# Shaping a minibinder against ribonuclease P protein

The target is the ribonuclease P protein component from Gammaproteobacteria.

Target sequence: MKTQVCLNAFSRELRLLTPSEYSNVFNRPIRISSEKITVLITQNNKKHPRLGLAISKKSVKLAYQRNLIKRVIRDSFRRHQYSLPPIDMVAISKKGTQELSSAELHQVMIKLWLKIKKRYNAS

Starting binder: EPNFEGMTKEERRRELYRMEMEEVDKYAMILLEYFDEIKANKGTKREKELEKEFRAAKEEFQRRMAELERLKAQ

Backbone model:
Amino acid sequence: MKTQVCLNAFSRELRLLTPSEYSNVFNRPIRISSEKITVLITQNNKKHPRLGLAISKKSVKLAYQRNLIKRVIRDSFRRHQYSLPPIDMVAISKKGTQELSSAELHQVMIKLWLKIKKRYNAS
Amino acid sequence: EPNFEGMTKEERRRELYRMEMEEVDKYAMILLEYFDEIKANKGTKREKELEKEFRAAKEEFQRRMAELERLKAQ
């Protein structure tokens, strides 16, 4: 029996935002959009960005497709997080996000991170 | 109806939380669609109708988030 496997498996999923932090993003978000993904953002009072994901069954029907999209977005966030401003954000897939290849989705996310940085720096 | 046979209390709580999270994902998409539709219909008669629908969906979203908080606190 590993010392922390069961606890970390539960905490290693999408727990970047708590429920109240997640809900707070929807109060007065700044919306930054691209082809099949929109990111809602709000400033936080932390020293780092935080990510939430919303990929509904109506947008992407098959569970494995939703999981693949989550993994691509989380990986892109992880790789770019140190260049992002201190914001809370929710990335929301629109209908048909699964039509993008993983490489295409990765490029979409890179463009979104740039838009976020530009918006934050212009203030 | 969820089937919790053979689950511990903690496993049941995690499953209920996961199910509610799926509802939250659904409503997050609904709210985003309203953001898009309201923007696309700015200055028209439909804008006011869409804003009413958006407010109703936002109330349901907030209710679902409150359920997540309750499930997490149990």

All structures and binding effects here are computed estimates that await experimental confirmation.

## The first helix and the face around target F26

The first mutant carries L31Y, in the binder's first helix. The predicted verdict is a large gain. Leucine rests against target F26, whereas the longer, aromatic tyrosine reaches target P29 and L40. The binder also shifts, making new contacts with target L17 and P19 while its second helix leaves target Y22, so the benefit may reflect both the ring and the new seating. This mutant becomes the current lead.

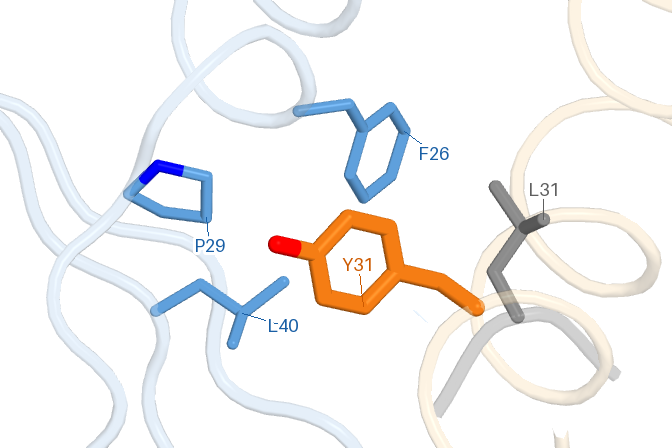
L31Y beside target F26, P29 and L40, with the old side chain gray, the new one orange and target residues blue. Dashes in these pictures mark polar contacts in a single prediction; a bond that most other predictions lack is treated as absent in the text.

For A28Q, the predicted call is much weaker binding. Alanine sits against target F26 and I92, and with glutamine the binder cannot be placed reliably. A long polar side chain probably does not fit this close, hydrophobic spot.

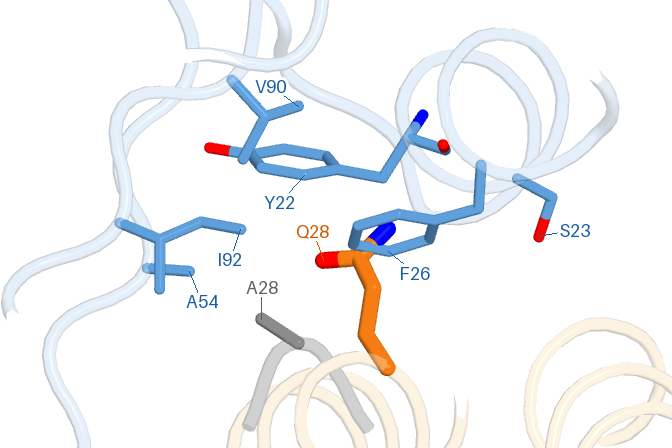
A28Q laid onto the earlier pose, with target Y22, S23, F26, A54, V90 and I92.

## Along target A54 to K57

The complex bearing D25Q/K58S is predicted to be looser than that of the current lead. Binder D25 lies along target A54, I55 and S56 and hydrogen bonds to the I55 backbone; glutamine keeps only the A54 contact. On the second helix, serine drops the hydrogen bond from binder K58 to target N27. Either loss could matter.

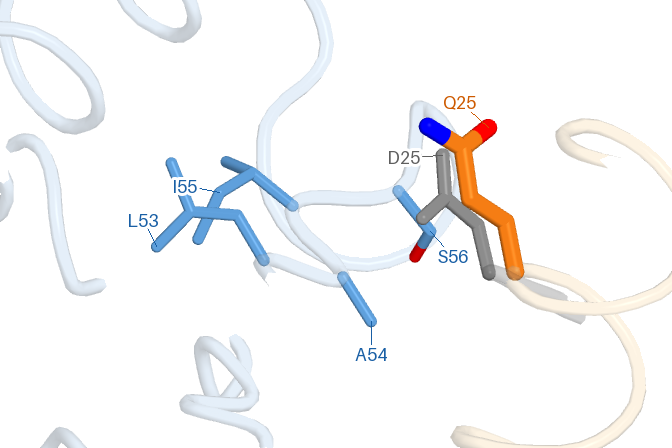
D25Q with target L53, A54, I55 and S56.

Should the binder carry D25S/K58M, its affinity is expected to fall. Serine touches only target S56, and methionine finds no lasting partner. The same hydrogen bonds disappear as in the previous mutant, and again the two positions cannot be judged separately.

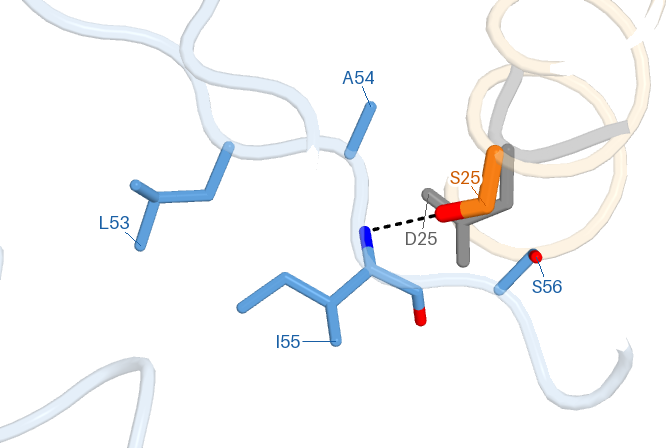
D25S with target L53, A54, I55 and S56.

The E22D mutant, modelled with the target, seems no different as a binder. The shorter acid loses the salt bridge to target K57, which suggests that this pairing contributes little. The current lead keeps E22.

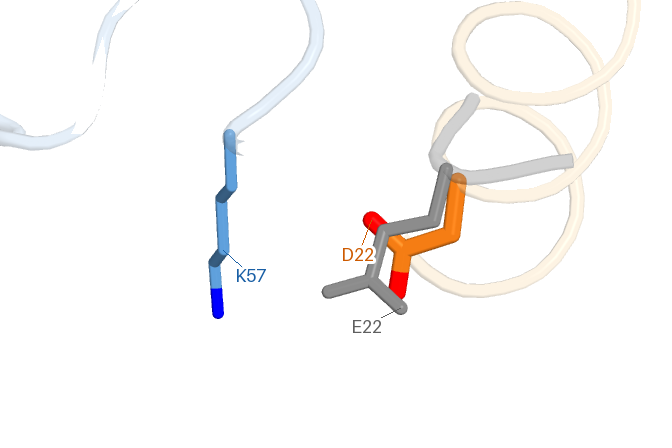
E22D with target K57.

The predicted verdict on V24I/D25E is neutral. Isoleucine covers target Y22 and F26 as valine does, and glutamate still lies along target A54, I55 and S56, though without the backbone hydrogen bond. That bond therefore looks dispensable, at least in this pairing. Neither edit is kept.

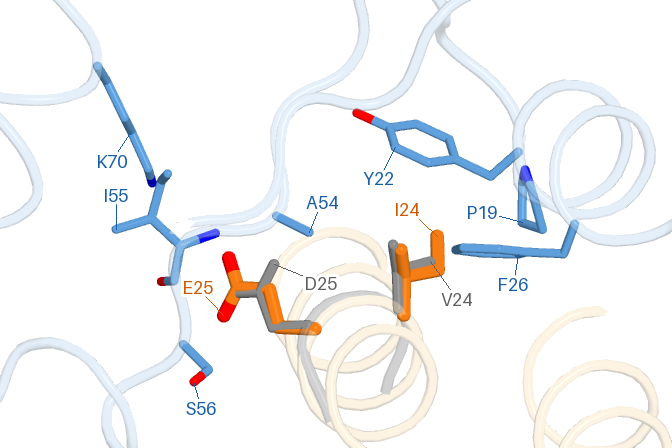
V24I/D25E with target P19, Y22, F26, A54, I55, S56 and K70.

## Against the target's strands

With D36Y, the prediction is sharply reduced binding. Aspartate forms a salt bridge with target R31, while the tyrosine mutant has no dependable bound structure. Lost charge pairing or added bulk could be responsible.

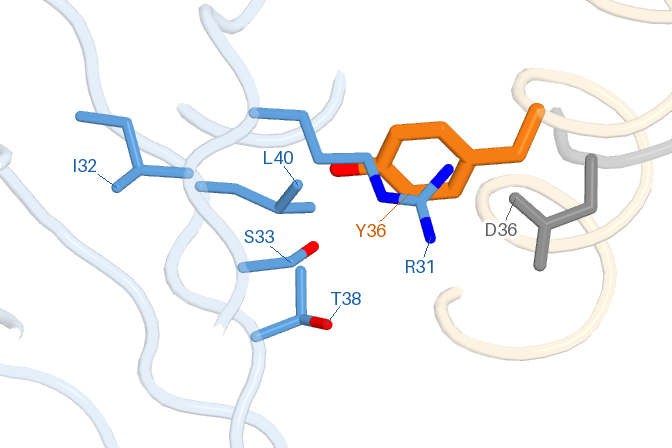
D36Y laid onto the earlier pose, with target R31, I32, S33, T38 and L40.

The complex bearing A28V is computed to be far looser than that of the current lead. Valine retains target F26 and I92 and adds target A54, so the contacts alone do not explain the result. Taken with A28Q, it suggests that even a modestly larger side chain keeps the helix from seating closely.

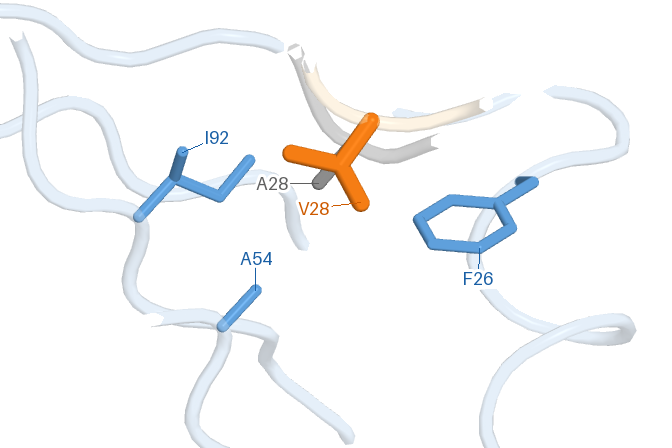
A28V with target F26, A54 and I92.

## Around target R31 and the loop bearing K57 and K58

Should the binder carry M29E/F35E, its affinity is expected to rise. M29 only grazes the target, but E29 forms a salt bridge with target K58 and hydrogen bonds with target S56 and S59. At binder position 35, simple contact with target R31 becomes a salt bridge. Matching acids to basic residues plausibly explains the gain, though neither edit is tested alone. Both join L31Y in the current lead.

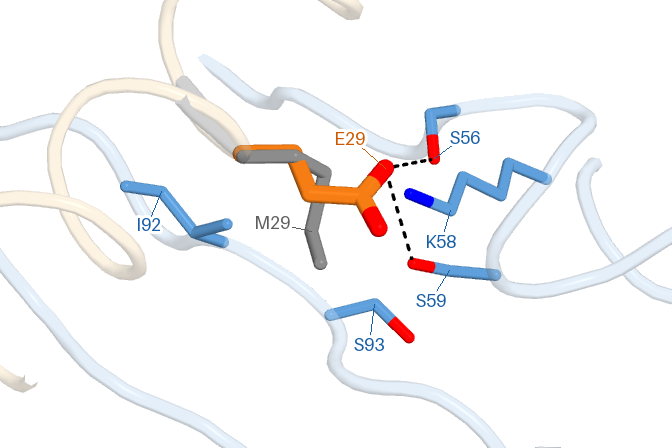
M29E with target S56, K58, S59, I92 and S93.

Modelled in the complex, the E29D mutant appears to bind about as well as the current lead. Aspartate keeps the hydrogen bond to target S56 but loses target K58 and S59, so glutamate's longer reach seems inessential. E29 stays.

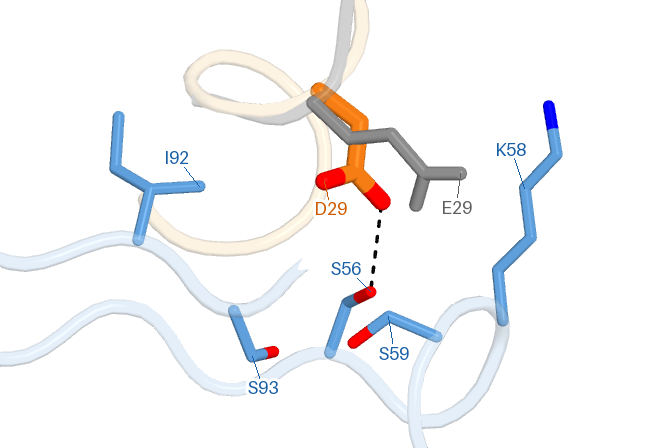
E29D with target S56, K58, S59, I92 and S93.

For Y17F/E29Q, the computed verdict is neutral. Without its hydroxyl, binder residue 17 loses a hydrogen bond to the backbone of target L17 and hardly meets that residue. Glutamine gives up the salt bridge but hydrogen bonds to target S56 and the backbone of target S93. A neutral polar side chain can apparently serve at position 29. The current lead is unchanged.

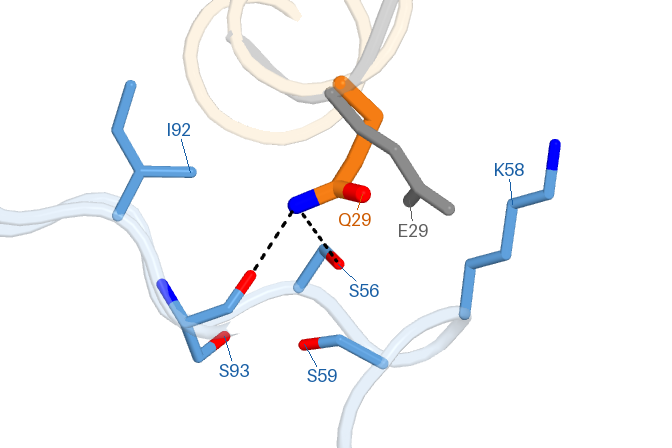
E29Q with target S56, K58, S59, I92 and S93.

The predicted call on E22W/Y31M is a steep drop in binding. The edits replace the acid paired with target K57 and the ring lying on target P29 and L40, and no trustworthy pose emerges. Since E22D loses that salt bridge harmlessly, tryptophan's bulk or the missing tyrosine is the likelier cause.

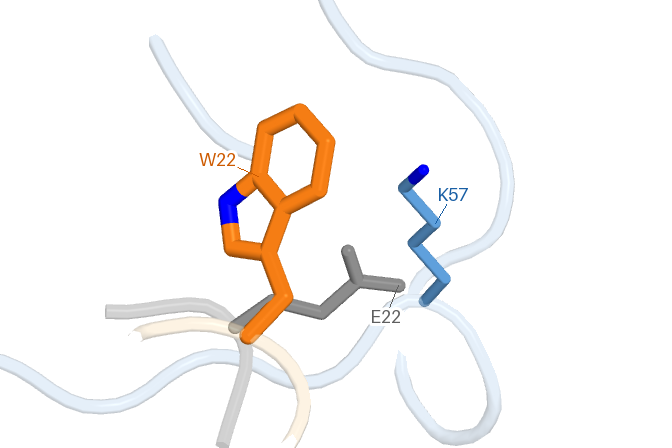
E22W laid onto the earlier pose, with target K57.

## The second helix and target P19 to S23

The complex bearing Q62H/K72M is predicted to be far tighter than that of the current lead. Neither original residue holds a steady contact. Histidine now leans on target S23 and hydrogen bonds to it, while methionine offers a nonpolar surface to the ring of target P19. Elsewhere, binder Y31 gains target F26, although hydrogen bonds to target L17 and S59 are lost. Fuller use of the second helix probably helps, but the credit cannot be divided. Both edits enter the current lead.

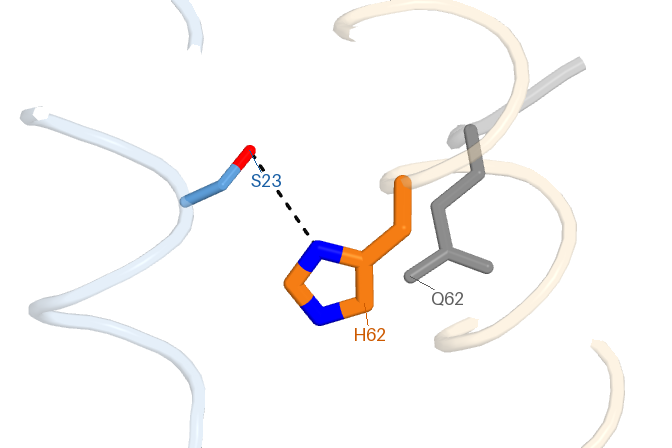
Q62H with target S23.

## The middle of the first helix

Should the binder carry D25Y/E35Y, its predicted affinity falls steeply. Residue 25 trades target S56 for target A54, and residue 35 still touches target R31 but loses the salt bridge. Binder Y31 also leaves target F26, suggesting that bulky rings in place of these acids disturb the wider fit.

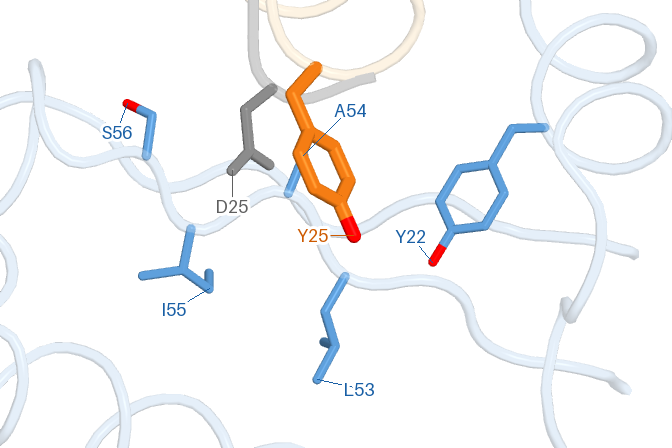
D25Y with target Y22, L53, A54, I55 and S56.

The Y31M mutant, as modelled, seems a much weaker binder. Tyrosine spans target F26, P29 and L40, whereas methionine merely brushes F26. Binder E20 and V24 lose contacts too. This single edit suggests that a flexible hydrophobic chain cannot stand in for the broad, rigid ring.

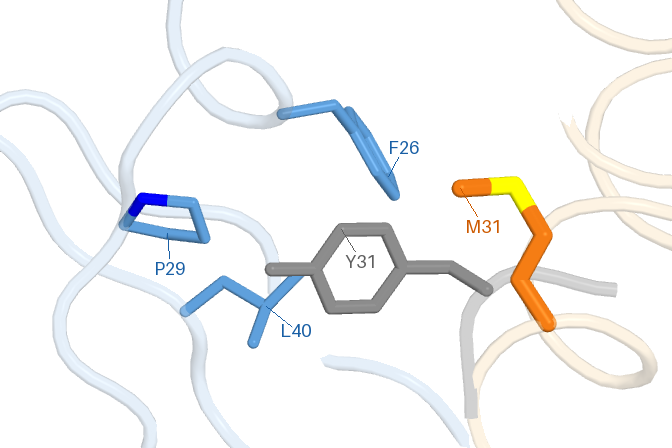
Y31M with target F26, P29 and L40.

The predicted verdict on Y27I/E33Y is a loss. Isoleucine maintains contact with target F26, but Y33 abandons the salt bridge to target K58 and finds no replacement. The second helix also loses hydrogen bonds to target S23 and N27. The missing polar contacts may explain the decline, though either edit could contribute.

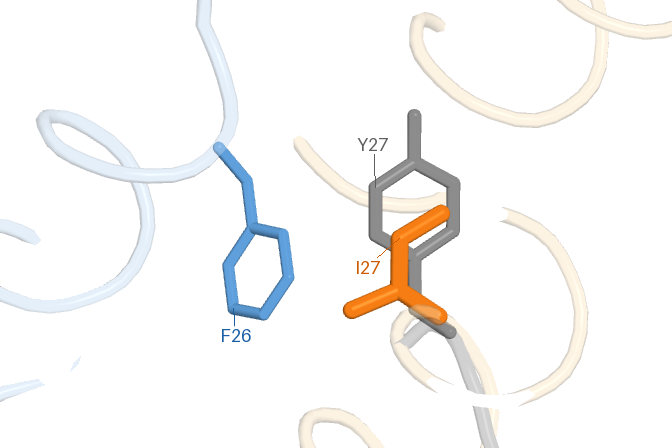
Y27I with target F26.

For E29R/L32S, the prediction is greatly reduced binding. Arginine puts a positive charge beside target K58, probably turning attraction into repulsion. Serine hydrogen bonds to target T38 but gives up leucine's packing across target R31, T38 and I92. Both changes are plausible causes.

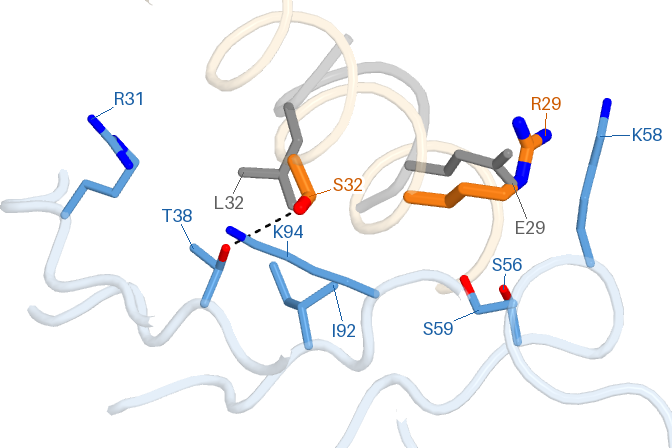
E29R/L32S with target R31, T38, S56, K58, S59, I92 and K94.

The complex bearing Y31M/H62N is expected to be far looser than that of the current lead. Neither new side chain keeps a stable contact, so the tyrosine's packing and the histidine's hydrogen bond to target S23 both vanish. Y31M alone already gives a large loss, leaving the cost of H62N unknown.

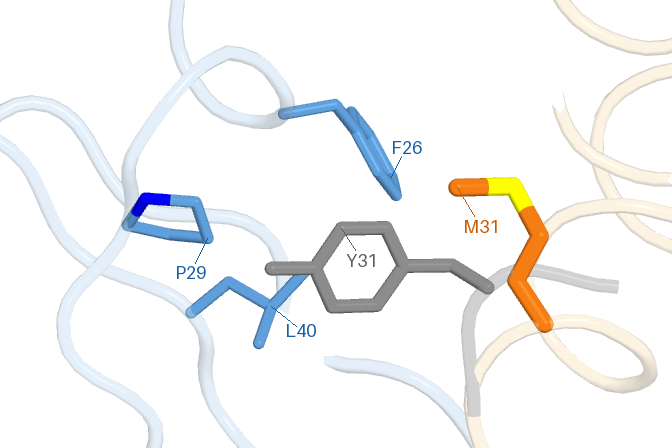
Y31M with target F26, P29 and L40.

## The whole interface

The best design overall carries M29E/L31Y/F35E/Q62H/K72M and is predicted to bind far better than the starting binder.

Final sequence: EPNFEGMTKEERRRELYRMEMEEVDKYAEIYLEYEDEIKANKGTKREKELEKEFRAAKEEFHRRMAELERLMAQ

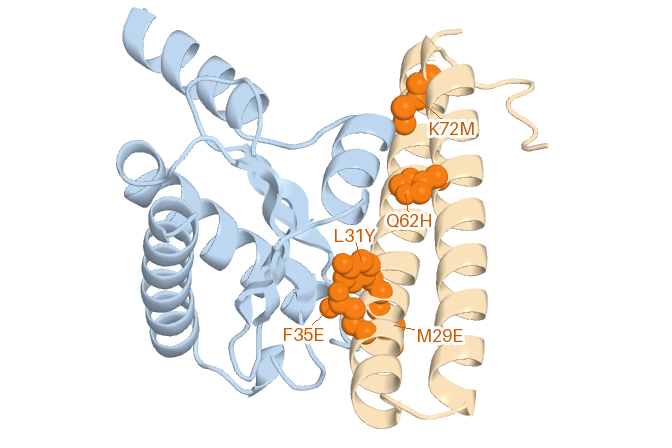
The final complex, with the target pale blue, the binder pale orange and side chains that differ from the start as orange spheres.

The predictions favor a close hydrophobic fit around target F26, P29, L40 and I92. The clearest preferences, supported by single edits, are tyrosine at binder position 31, a small alanine at 28, and aspartate at 36 facing target R31.

Paired edits also favor leucine at binder position 32, acids at 33 and 35 facing target K58 and R31 respectively, and H62 with M72 against target S23 and P19. Binder position 29 accepts glutamate, aspartate or glutamine, and position 25 fares best in designs that keep an acid there.

The predictions argue against enlarging binder residue 28, replacing the ring at 31 with methionine, and swapping the interface acids for bulky aromatics. Less certainly, they also disfavor a positive charge beside target K58.